Mutations in an antibody Fv modelled against 50S ribosomal protein L17

The target is 50S ribosomal protein L17 from the Parcubacteria group.

Target sequence: MKRGNIPKFGRTMDRRSAMHKALATALIEHGRIKTTEAKGKALVKFMSKLTRQAKKETISSKRELAKILGDKAIKQLATIMPKLSLKGGCVRLIRLGQRKSDAASMVFVELIENSVK

Starting VH and VL, each numbered sequentially: VH: DVQLQESGPSLVKPSQTLSLTCSVTGDSVSKNAWSWIRKFPGNRLEYMGYVAYDGGARYNPSLKSRISITRDTSKNQYYLDLNSVTTEDTATYYCANALLEYWGQGTLVTVSA VL: DIVLTQSPATLSVTPGNSVSLSCRASQSIRTFLHWYQQKSHESPRLLIKFANELESGIPSRFSGSGSGTDFTLSINSVETEDFGMYFCQQVGTNPTTFGGGTKLEIK

This is the structural model for those sequences.
């Protein structure tokens, strides 16, 4: 099992892919999102792949991104691409402490360019 | 309001280095990406490259052996250096933000003996 | 590099009439094309992003269309302030490149 002992049949992979797409789309649109630390760490890893692909700046890479993101998100990513780091990671976690309802560790995940305005 | 202003020599001799400065007001050089574009006689535009917010740069491959784009965040300026110029480098040089939304006035640089 | 071919090179129009300017790419760039206006002694001004998205502050008489390799900038009811050069730019692949321009002039 790649992701656990007993995945829910079929829908576990679709749900994770849809969750990553939704979180990435929200991050690209808003520059910062609030989520659990577990989801935040997964998002940072997912965004690393997306931004690495975007840094190629080719039609081929944009076609690959289109398999993952909606057209609006791809255009928005292309718009922010020049503001992203060329030397390092483009995304960071900011820890916020625990949520009272279930003690889940909460984070902001943000694109680095938004931290200065 | 973001404003950009080019400065530097208007005349450069062949084989020398063309050096231009862009002074930025209304935004921080360290917090955005900034580019250079040139327009040749006959209205042909060429994108030269940009410096990213982290100081990394990306260049047009046609220029990569001769071009350097750098910045000085303490002066809020960024720079173009183009080595080994020829008369073919005579153009109006513009600084702009990376998205080409805000442009400087442009400065004509003539390369001639 | 992706070559953008703009046509016609010069377009003469009487104010009040409508015009269309063409930009053709040497290979598909999807919708990754921008349009600029440059008047004499001025810097370029961004008009349209991503083929059809009107930039803030640009009059609604300007519109863009197309995808793939064929793109059109349309100006409905040309005004005297619209005369000048028009350039397309592809932002699909590095290096980004510009078309050779269309001069819009008074007839």
């Amino acid at each position: 099992m790649k992701r656990g002992n007993i995945p829910k049949f079929g829908r576990t992979m679709d749900r994770r892919s849809a969750m990553h797409k939704a979180l990435a789309t929200a991050l690209i649109e808003h520059g910062r999102i609030k989520t659990t630390e577990a989801k935040g760490k997964a998002l940072v890893k997912f965004m690393s792949k997306l931004t690495r692909q975007a840094k190629k700046e080719t039609i081929s890479s944009k076609r690959e991104l289109a398999k993952i993101l909606g057209d609006k998100a791809i255009k928005q990513l292309a718009t922010i691409m020049p503001k992203l780091s060329l030397k390092g990671g483009c995304v960071r976690l900011i820890r916020l402490g625990q949520r009272k309802s279930d003690a889940a560790s909460m984070v902001f995940v943000e694109l680095i360019e938004n931290s200065v305005k | 309001d973001v404003q950009l202003q080019e400065s530097g020599p208007s005349l450069v001799k062949p084989s020398q280095t063309l050096s231009l400065t862009c002074s930025v007001t209304g935004d921080s050089v360290s917090k955005n990406a900034w580019s250079w574009i040139r327009k040749f006689p006959g209205n042909r535009l060429e994108y030269m490259g940009y410096v990213a917010y982290d100081g990394g740069a990306r260049y047009n491959p046609s220029l990569k052996s001769r071009i350097s784009i750098t910045r000085d965040t303490s002066k809020n300026q960024y720079y173009l250096d183009l080595n080994s110029v020829t008369t073919e480098d005579t153009a109006t040089y513009y600084c702009a933000n990376a998205l080409l939304e805000y442009w400087g006035q442009g400065t004509l640089v003539t390369v001639s003996a | 590099d992706i070559v953008l071919t703009q046509s016609p090179a010069t377009l003469s129009v009487t104010p009040g009439n409508s015009v269309s300017l063409s930009c053709r790419a040497s290979q598909s760039i999807r919708t990754f094309l921008h349009w600029y206006q440059q008047k004499s002694h001025e810097s370029p001004r961004l008009l349209i992003k991503f083929a059809n998205e009107l930039e803030s502050g640009i009059p609604s008489r300007f519109s863009g269309s197309g995808s793939g390799t064929d793109f059109t900038l349309s100006i409905n009811s040309v005004e005297t302030e619209d005369f000048g050069m028009y350039f397309c730019q592809q932002v699909g692949t590095n290096p980004t490149t510009f078309g050779g321009g269309t001069k819009l002039e008074i007839k």

Every structure and effect described here is predicted by computer, with nothing measured in the laboratory.

The first mutant combines VH glycine 56 to aspartate with VL phenylalanine 32 to methionine and gives a predicted loss. VH Asp56 gains a salt bridge to target Lys87, but VL Met32 gives up the ring's contact with target Lys62 and only grazes Ala78. The pose also shifts, so neither mutation can be blamed alone. The starting design remains the incumbent.

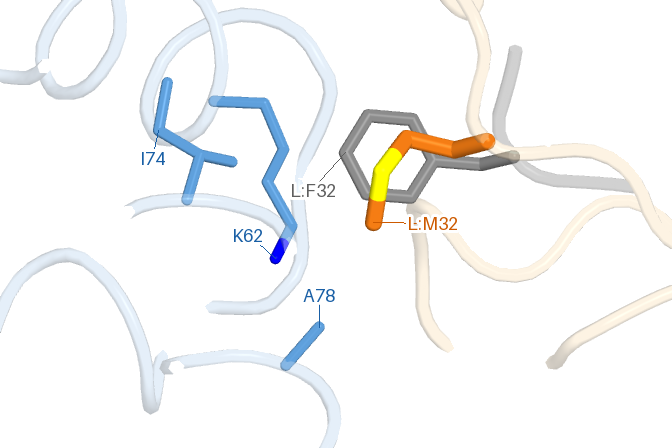
VL phenylalanine 32 to methionine near target Lys62, Ile74 and Ala78, with the old side chain gray, the new one orange and target residues blue. The close-ups each come from a single predicted structure, whose polar contacts are dashed; only those that persist from model to model count as bonds in the text.

VH alanine 52 to glutamine is predicted to destabilize the complex severely. The alanine rests against target Leu86 from CDR-H2. The mutant cannot be placed reliably, leaving no contacts to explain why glutamine fares poorly in this background.

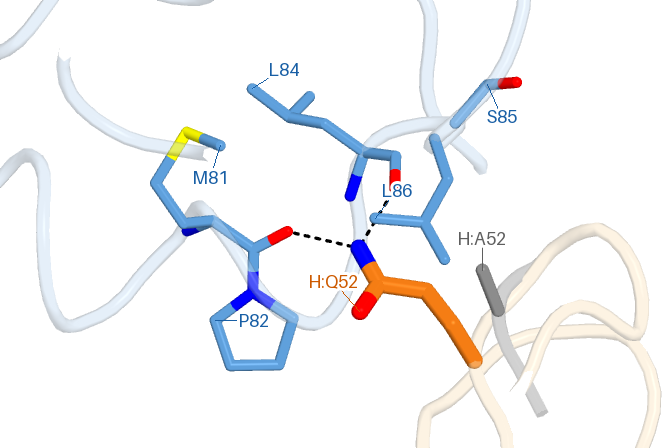
VH alanine 52 to glutamine beside target Pro82, Leu84, Ser85 and Leu86.

With VH alanine 33 to lysine, the modelled interface deteriorates sharply. This CDR-H1 alanine lies against target Pro82, and no dependable binding mode emerges once it is replaced. A long, charged side chain probably fits badly against the nonpolar proline ring.

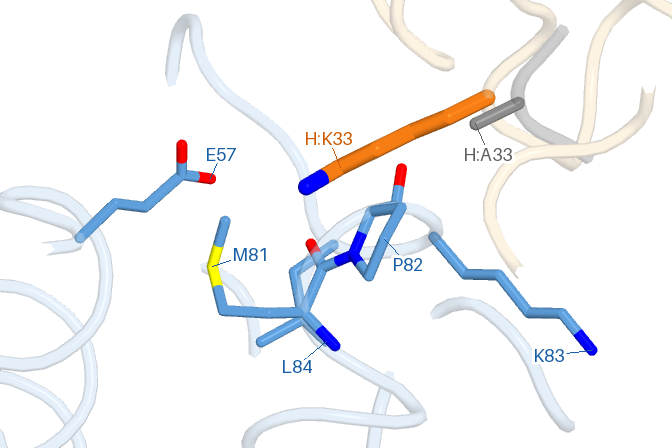
VH alanine 33 to lysine, overlaid on the incumbent's pose, near target Met81, Pro82 and Lys83.

VH tyrosine 50 to leucine underperforms badly in silico. The tyrosine, in CDR-H2, hydrogen-bonds to target Glu57 while touching Leu86. The mutant's placement is uncertain, but leucine has neither the hydroxyl nor the reach of the ring, which may explain the loss.

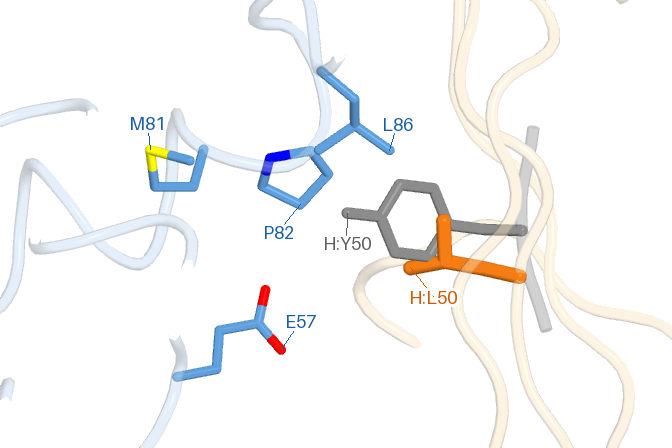
VH tyrosine 50 to leucine near target Glu57, Pro82 and Leu86.

Pairing VH tyrosine 50 to arginine with VH leucine 99 to serine gives a large predicted loss. Arginine could in principle pair with target Glu57, yet no credible pose results. The CDR-H3 leucine that contacts target Thr79 and Pro82 is also gone, though losing the tyrosine could be enough, given the preceding mutant.

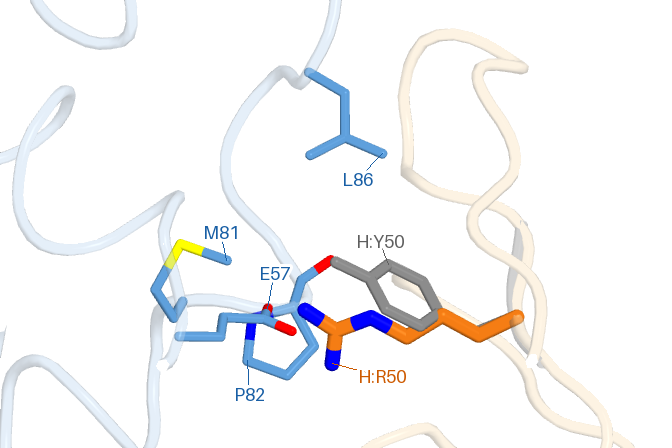
VH tyrosine 50 to arginine, overlaid on the incumbent's pose, near target Glu57, Pro82 and Leu86.

VL arginine 30 to aspartate is expected to enhance affinity. In CDR-L1, the arginine's salt bridge to target Asp71 gives way to one between the aspartate and target Arg63, along with contact to Ile59. VL Ser28 now hydrogen-bonds to Arg63, and the VL Val91 backbone and VL Thr93 gain hydrogen bonds to target Lys62 and the Ile59 backbone, respectively. An acid apparently suits this basic helix and lets the neighboring residues settle against it. The mutant becomes the incumbent.

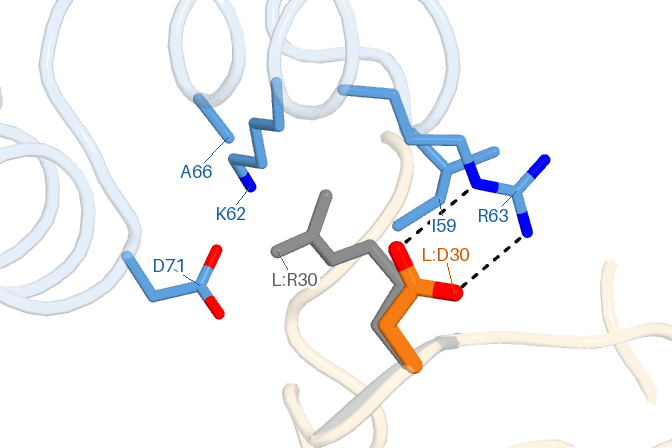
VL arginine 30 to aspartate among target Ile59, Lys62, Arg63 and Asp71.

VH glutamate 101 to alanine together with VL asparagine 94 to leucine outperforms the incumbent in silico, and both are carried forward. VH position 101 has no persistent target contact in either form. In CDR-L3, VL Leu94 keeps the main-chain hydrogen bond and the packing with target Glu57, but forgoes the asparagine's side-chain hydrogen bond. VH Leu99 also loses touch with target Pro82. These contacts do not explain the gain.

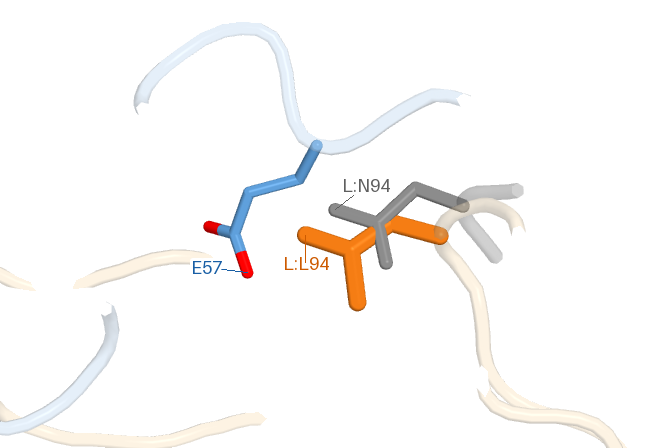
VL asparagine 94 to leucine beside target Glu57.

VL threonine 31 to serine is neutral in silico and is not retained. Either residue merely brushes target Lys75, so the threonine's methyl group seems to matter little. A new contact between VH Tyr53 and target Leu84 brings no evident benefit.

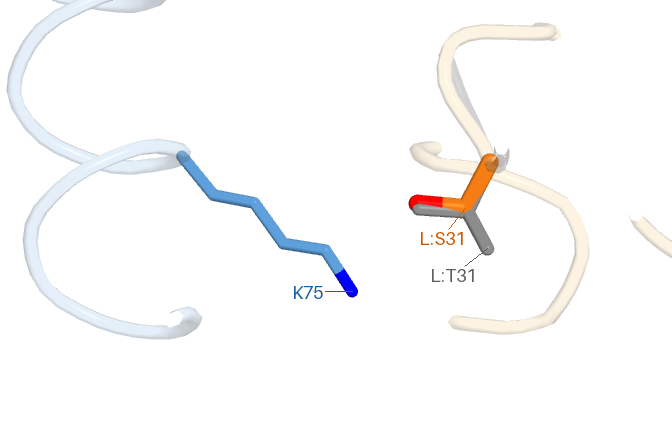
VL threonine 31 to serine beside target Lys75.

Changing VL phenylalanine 32 to aspartate and VL phenylalanine 50 to leucine is expected to reduce affinity greatly. The first ring covers target Ile59 and Lys62, and the second, in CDR-L2, lies against Lys75. The mutant has no trustworthy pose. Flat rings probably suit the hydrocarbon stems of these lysines, although the two mutations' effects cannot be separated.

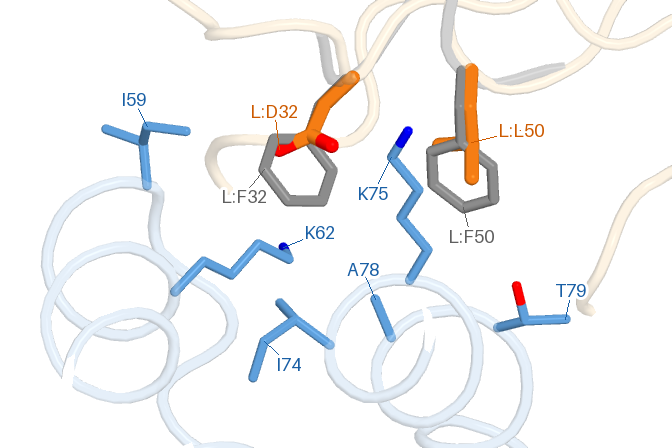
VL phenylalanine 32 to aspartate and phenylalanine 50 to leucine, overlaid on the incumbent's pose, near target Ile59, Lys62 and Lys75.

VH serine 28 to arginine with VL glutamate 53 to aspartate leaves predicted affinity about the same, and the incumbent stands. Neither residue at VH position 28 engages the target consistently. The shorter VL Asp53 loses the salt bridge to target Lys75, and VH Tyr50 loses contact with Leu86. The bridge therefore appears dispensable, unless the arginine compensates indirectly.

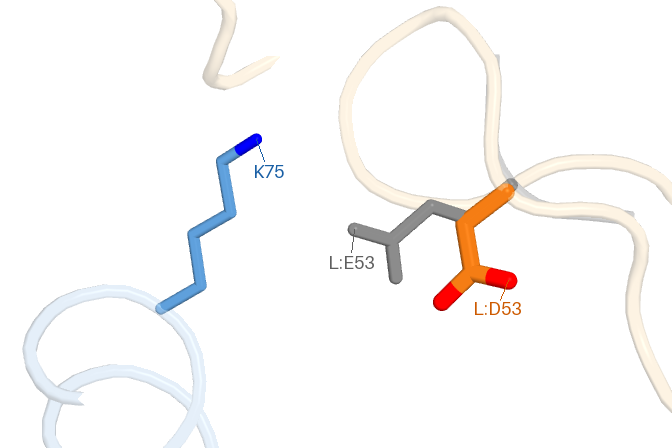
VL glutamate 53 to aspartate beside target Lys75.

For VH tyrosine 50 to isoleucine plus VL serine 28 to threonine, the modelled interface deteriorates greatly. VH Ile50 still touches target Pro82 but reaches neither Glu57 nor Leu86, and VL Thr28 lacks the serine's hydrogen bond to target Arg63. VH Arg58 also loses its hydrogen bond to the target Lys55 backbone. Either mutation may contribute, but the result again suggests that nonpolar bulk cannot substitute for the tyrosine.

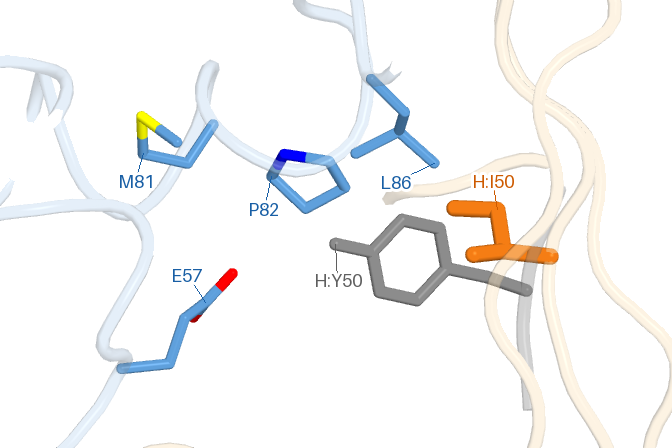
VH tyrosine 50 to isoleucine near target Glu57, Pro82 and Leu86.

VL aspartate 30 to serine and VL leucine 94 to proline together are predicted to destabilize the complex strongly. No reliable pose is available, so the reasons are inferred. Serine lacks the charge to pair with target Arg63, while proline, which has no backbone NH and constrains the loop, may disrupt the main-chain bond to target Glu57.

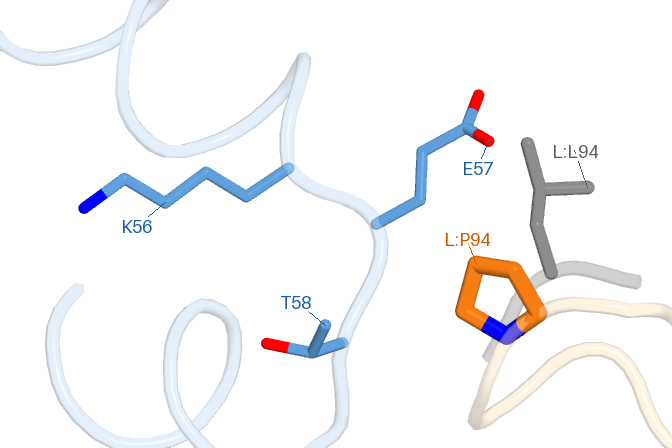
VL leucine 94 to proline near target Lys56, Glu57 and Thr58.

VH aspartate 54 to serine produces a predicted loss. The CDR-H2 aspartate hydrogen-bonds to target Ser85 and to the backbone of Leu86 and Lys87, whereas serine simply touches Ser85. A carboxylate can accept hydrogen bonds from successive backbone NH groups, an arrangement that a short hydroxyl side chain probably cannot reproduce.

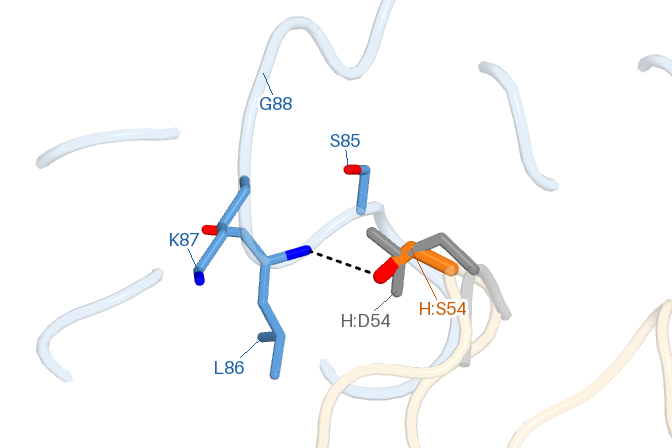
VH aspartate 54 to serine along target Ser85, Leu86 and Lys87.

The mutant carrying VH alanine 98 to leucine and VL serine 28 to tyrosine underperforms in silico. VH Leu98 contacts target Pro82 as the alanine does, but VH Tyr50 loses its own contact there. VL Tyr28 leans against target Arg63 without the serine's hydrogen bond, and VL Asp30 loses its hold on Arg63 and Ile59. Both larger side chains may displace useful neighbors.

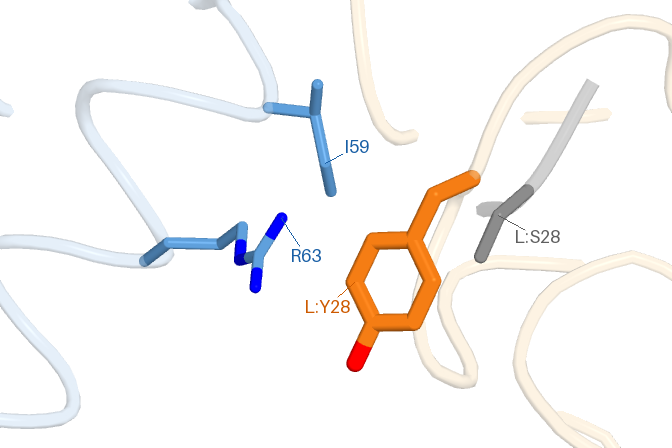
VL serine 28 to tyrosine near target Ile59 and Arg63.

With VH alanine 52 to glutamine and VH leucine 99 to asparagine, the modelled interface improves, and both mutations enter the incumbent. Where alanine only touches target Leu86, the glutamine hydrogen-bonds to the backbone of Pro82, Leu84 and Leu86. VH Asn99 retains only marginal contact with target Thr79. The same glutamine gives a large predicted loss in the starting design, so its effect depends on context. The asparagine, the mutations adopted in between, or both may allow it to fit.

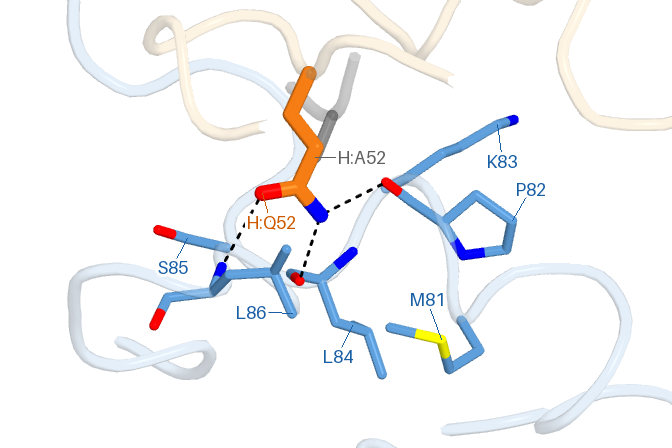
VH alanine 52 to glutamine along target Pro82, Leu84, Ser85 and Leu86.

VH serine 30 to isoleucine combined with VL glycine 92 to proline is expected to reduce affinity sharply. VH position 30 stays at the fringe, near target Asn114. In CDR-L3, the glycine's main chain hydrogen-bonds to target Ile59 and Lys62, and proline replaces those bonds with simple packing, making it the likelier cause. VH Tyr50 and Gln52 also lose their packing against target Pro82.

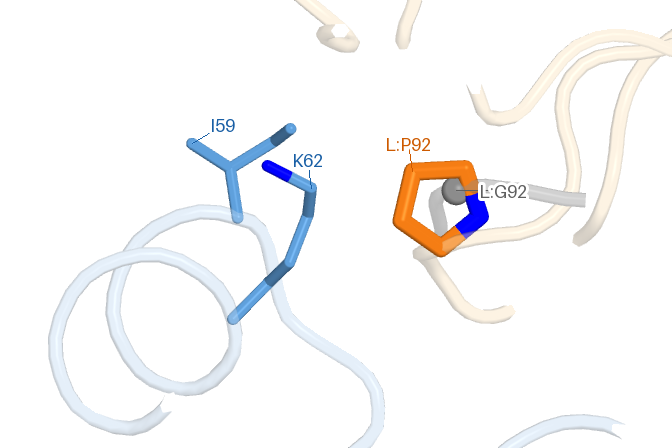
VL glycine 92 to proline beside target Ile59 and Lys62.

A large predicted loss follows VH glutamine 52 to glutamate with VL isoleucine 29 to valine. VL position 29 only skims target Ile59 before and after. VH Glu52 abandons the backbone of target Pro82, Leu84 and Leu86 for a salt bridge with Lys55. Unlike an amide, a carboxylate cannot donate hydrogen bonds to backbone carbonyls, which probably accounts for much of the decline.

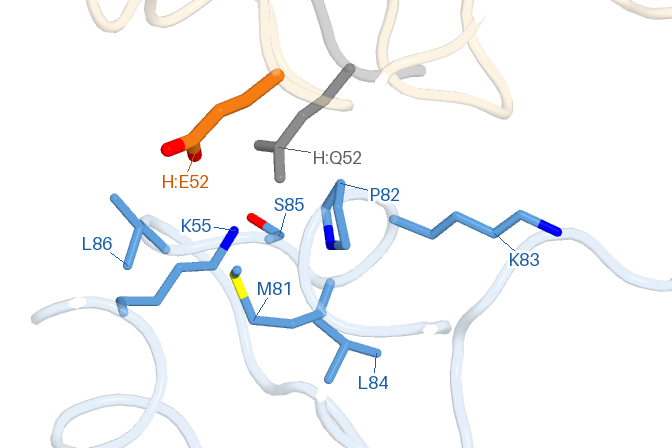
VH glutamine 52 to glutamate near target Lys55, Pro82, Leu84 and Leu86.

VH aspartate 54 to glycine alongside VL phenylalanine 32 to alanine underperforms by a wide margin in silico. The mutations remove the carboxylate that hydrogen-bonds to target Ser85 and the ring that covers target Ile59, Lys62 and Ile74. With the mutant's position unresolved, the cost cannot be divided between them.

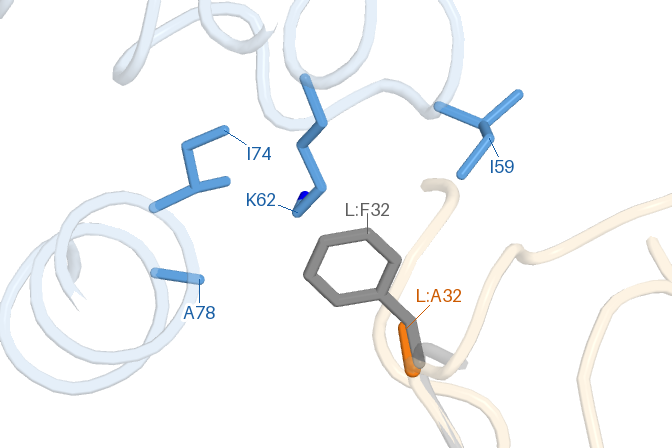
VL phenylalanine 32 to alanine, overlaid on the incumbent's pose, near target Ile59, Lys62 and Ile74.

The best design overall carries VH Gln52, Asn99 and Ala101 with VL Asp30 and Leu94. It far outperforms the starting design in silico, and its interface is modelled with confidence.

Final sequences: VH: DVQLQESGPSLVKPSQTLSLTCSVTGDSVSKNAWSWIRKFPGNRLEYMGYVQYDGGARYNPSLKSRISITRDTSKNQYYLDLNSVTTEDTATYYCANANLAYWGQGTLVTVSA VL: DIVLTQSPATLSVTPGNSVSLSCRASQSIDTFLHWYQQKSHESPRLLIKFANELESGIPSRFSGSGSGTDFTLSINSVETEDFGMYFCQQVGTLPTTFGGGTKLEIK

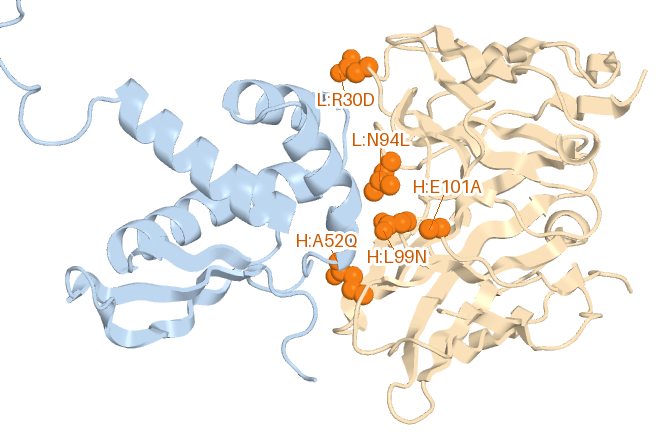
The final complex, with the target pale blue, the binder pale orange and side chains that differ from the start as orange spheres.

Around target Pro82 to Lys87, the predictions favor small residues against the proline, as with VH Ala33 and Ala98, and polar groups that engage the adjoining loop. These are an aspartate at VH 54 and, in a compatible background, a glutamine at VH 52. Target Glu57 is best met by tyrosine at VH 50, supported by a salt bridge from VH Arg58 and the main chain of VL position 94.

Along the target helix bearing Ile59, Lys62 and Arg63, the predictions favor an acid at VL 30, a serine at VL 28, a phenylalanine at VL 32 and a glycine at VL 92 whose backbone is free to hydrogen-bond. VL Phe50 covers target Lys75, while the nearby VL positions 31 and 53 appear tolerant of conservative changes.

The predictions argue against replacing VH Tyr50, placing lysine at VH 33 or glutamate at VH 52, trimming VH Asp54, removing the ring at VL 32, or introducing proline at VL 92 or 94, although several of these are seen only in double mutants. A new salt bridge is not sufficient for a predicted gain, particularly when it comes at the expense of backbone hydrogen bonds or aromatic packing.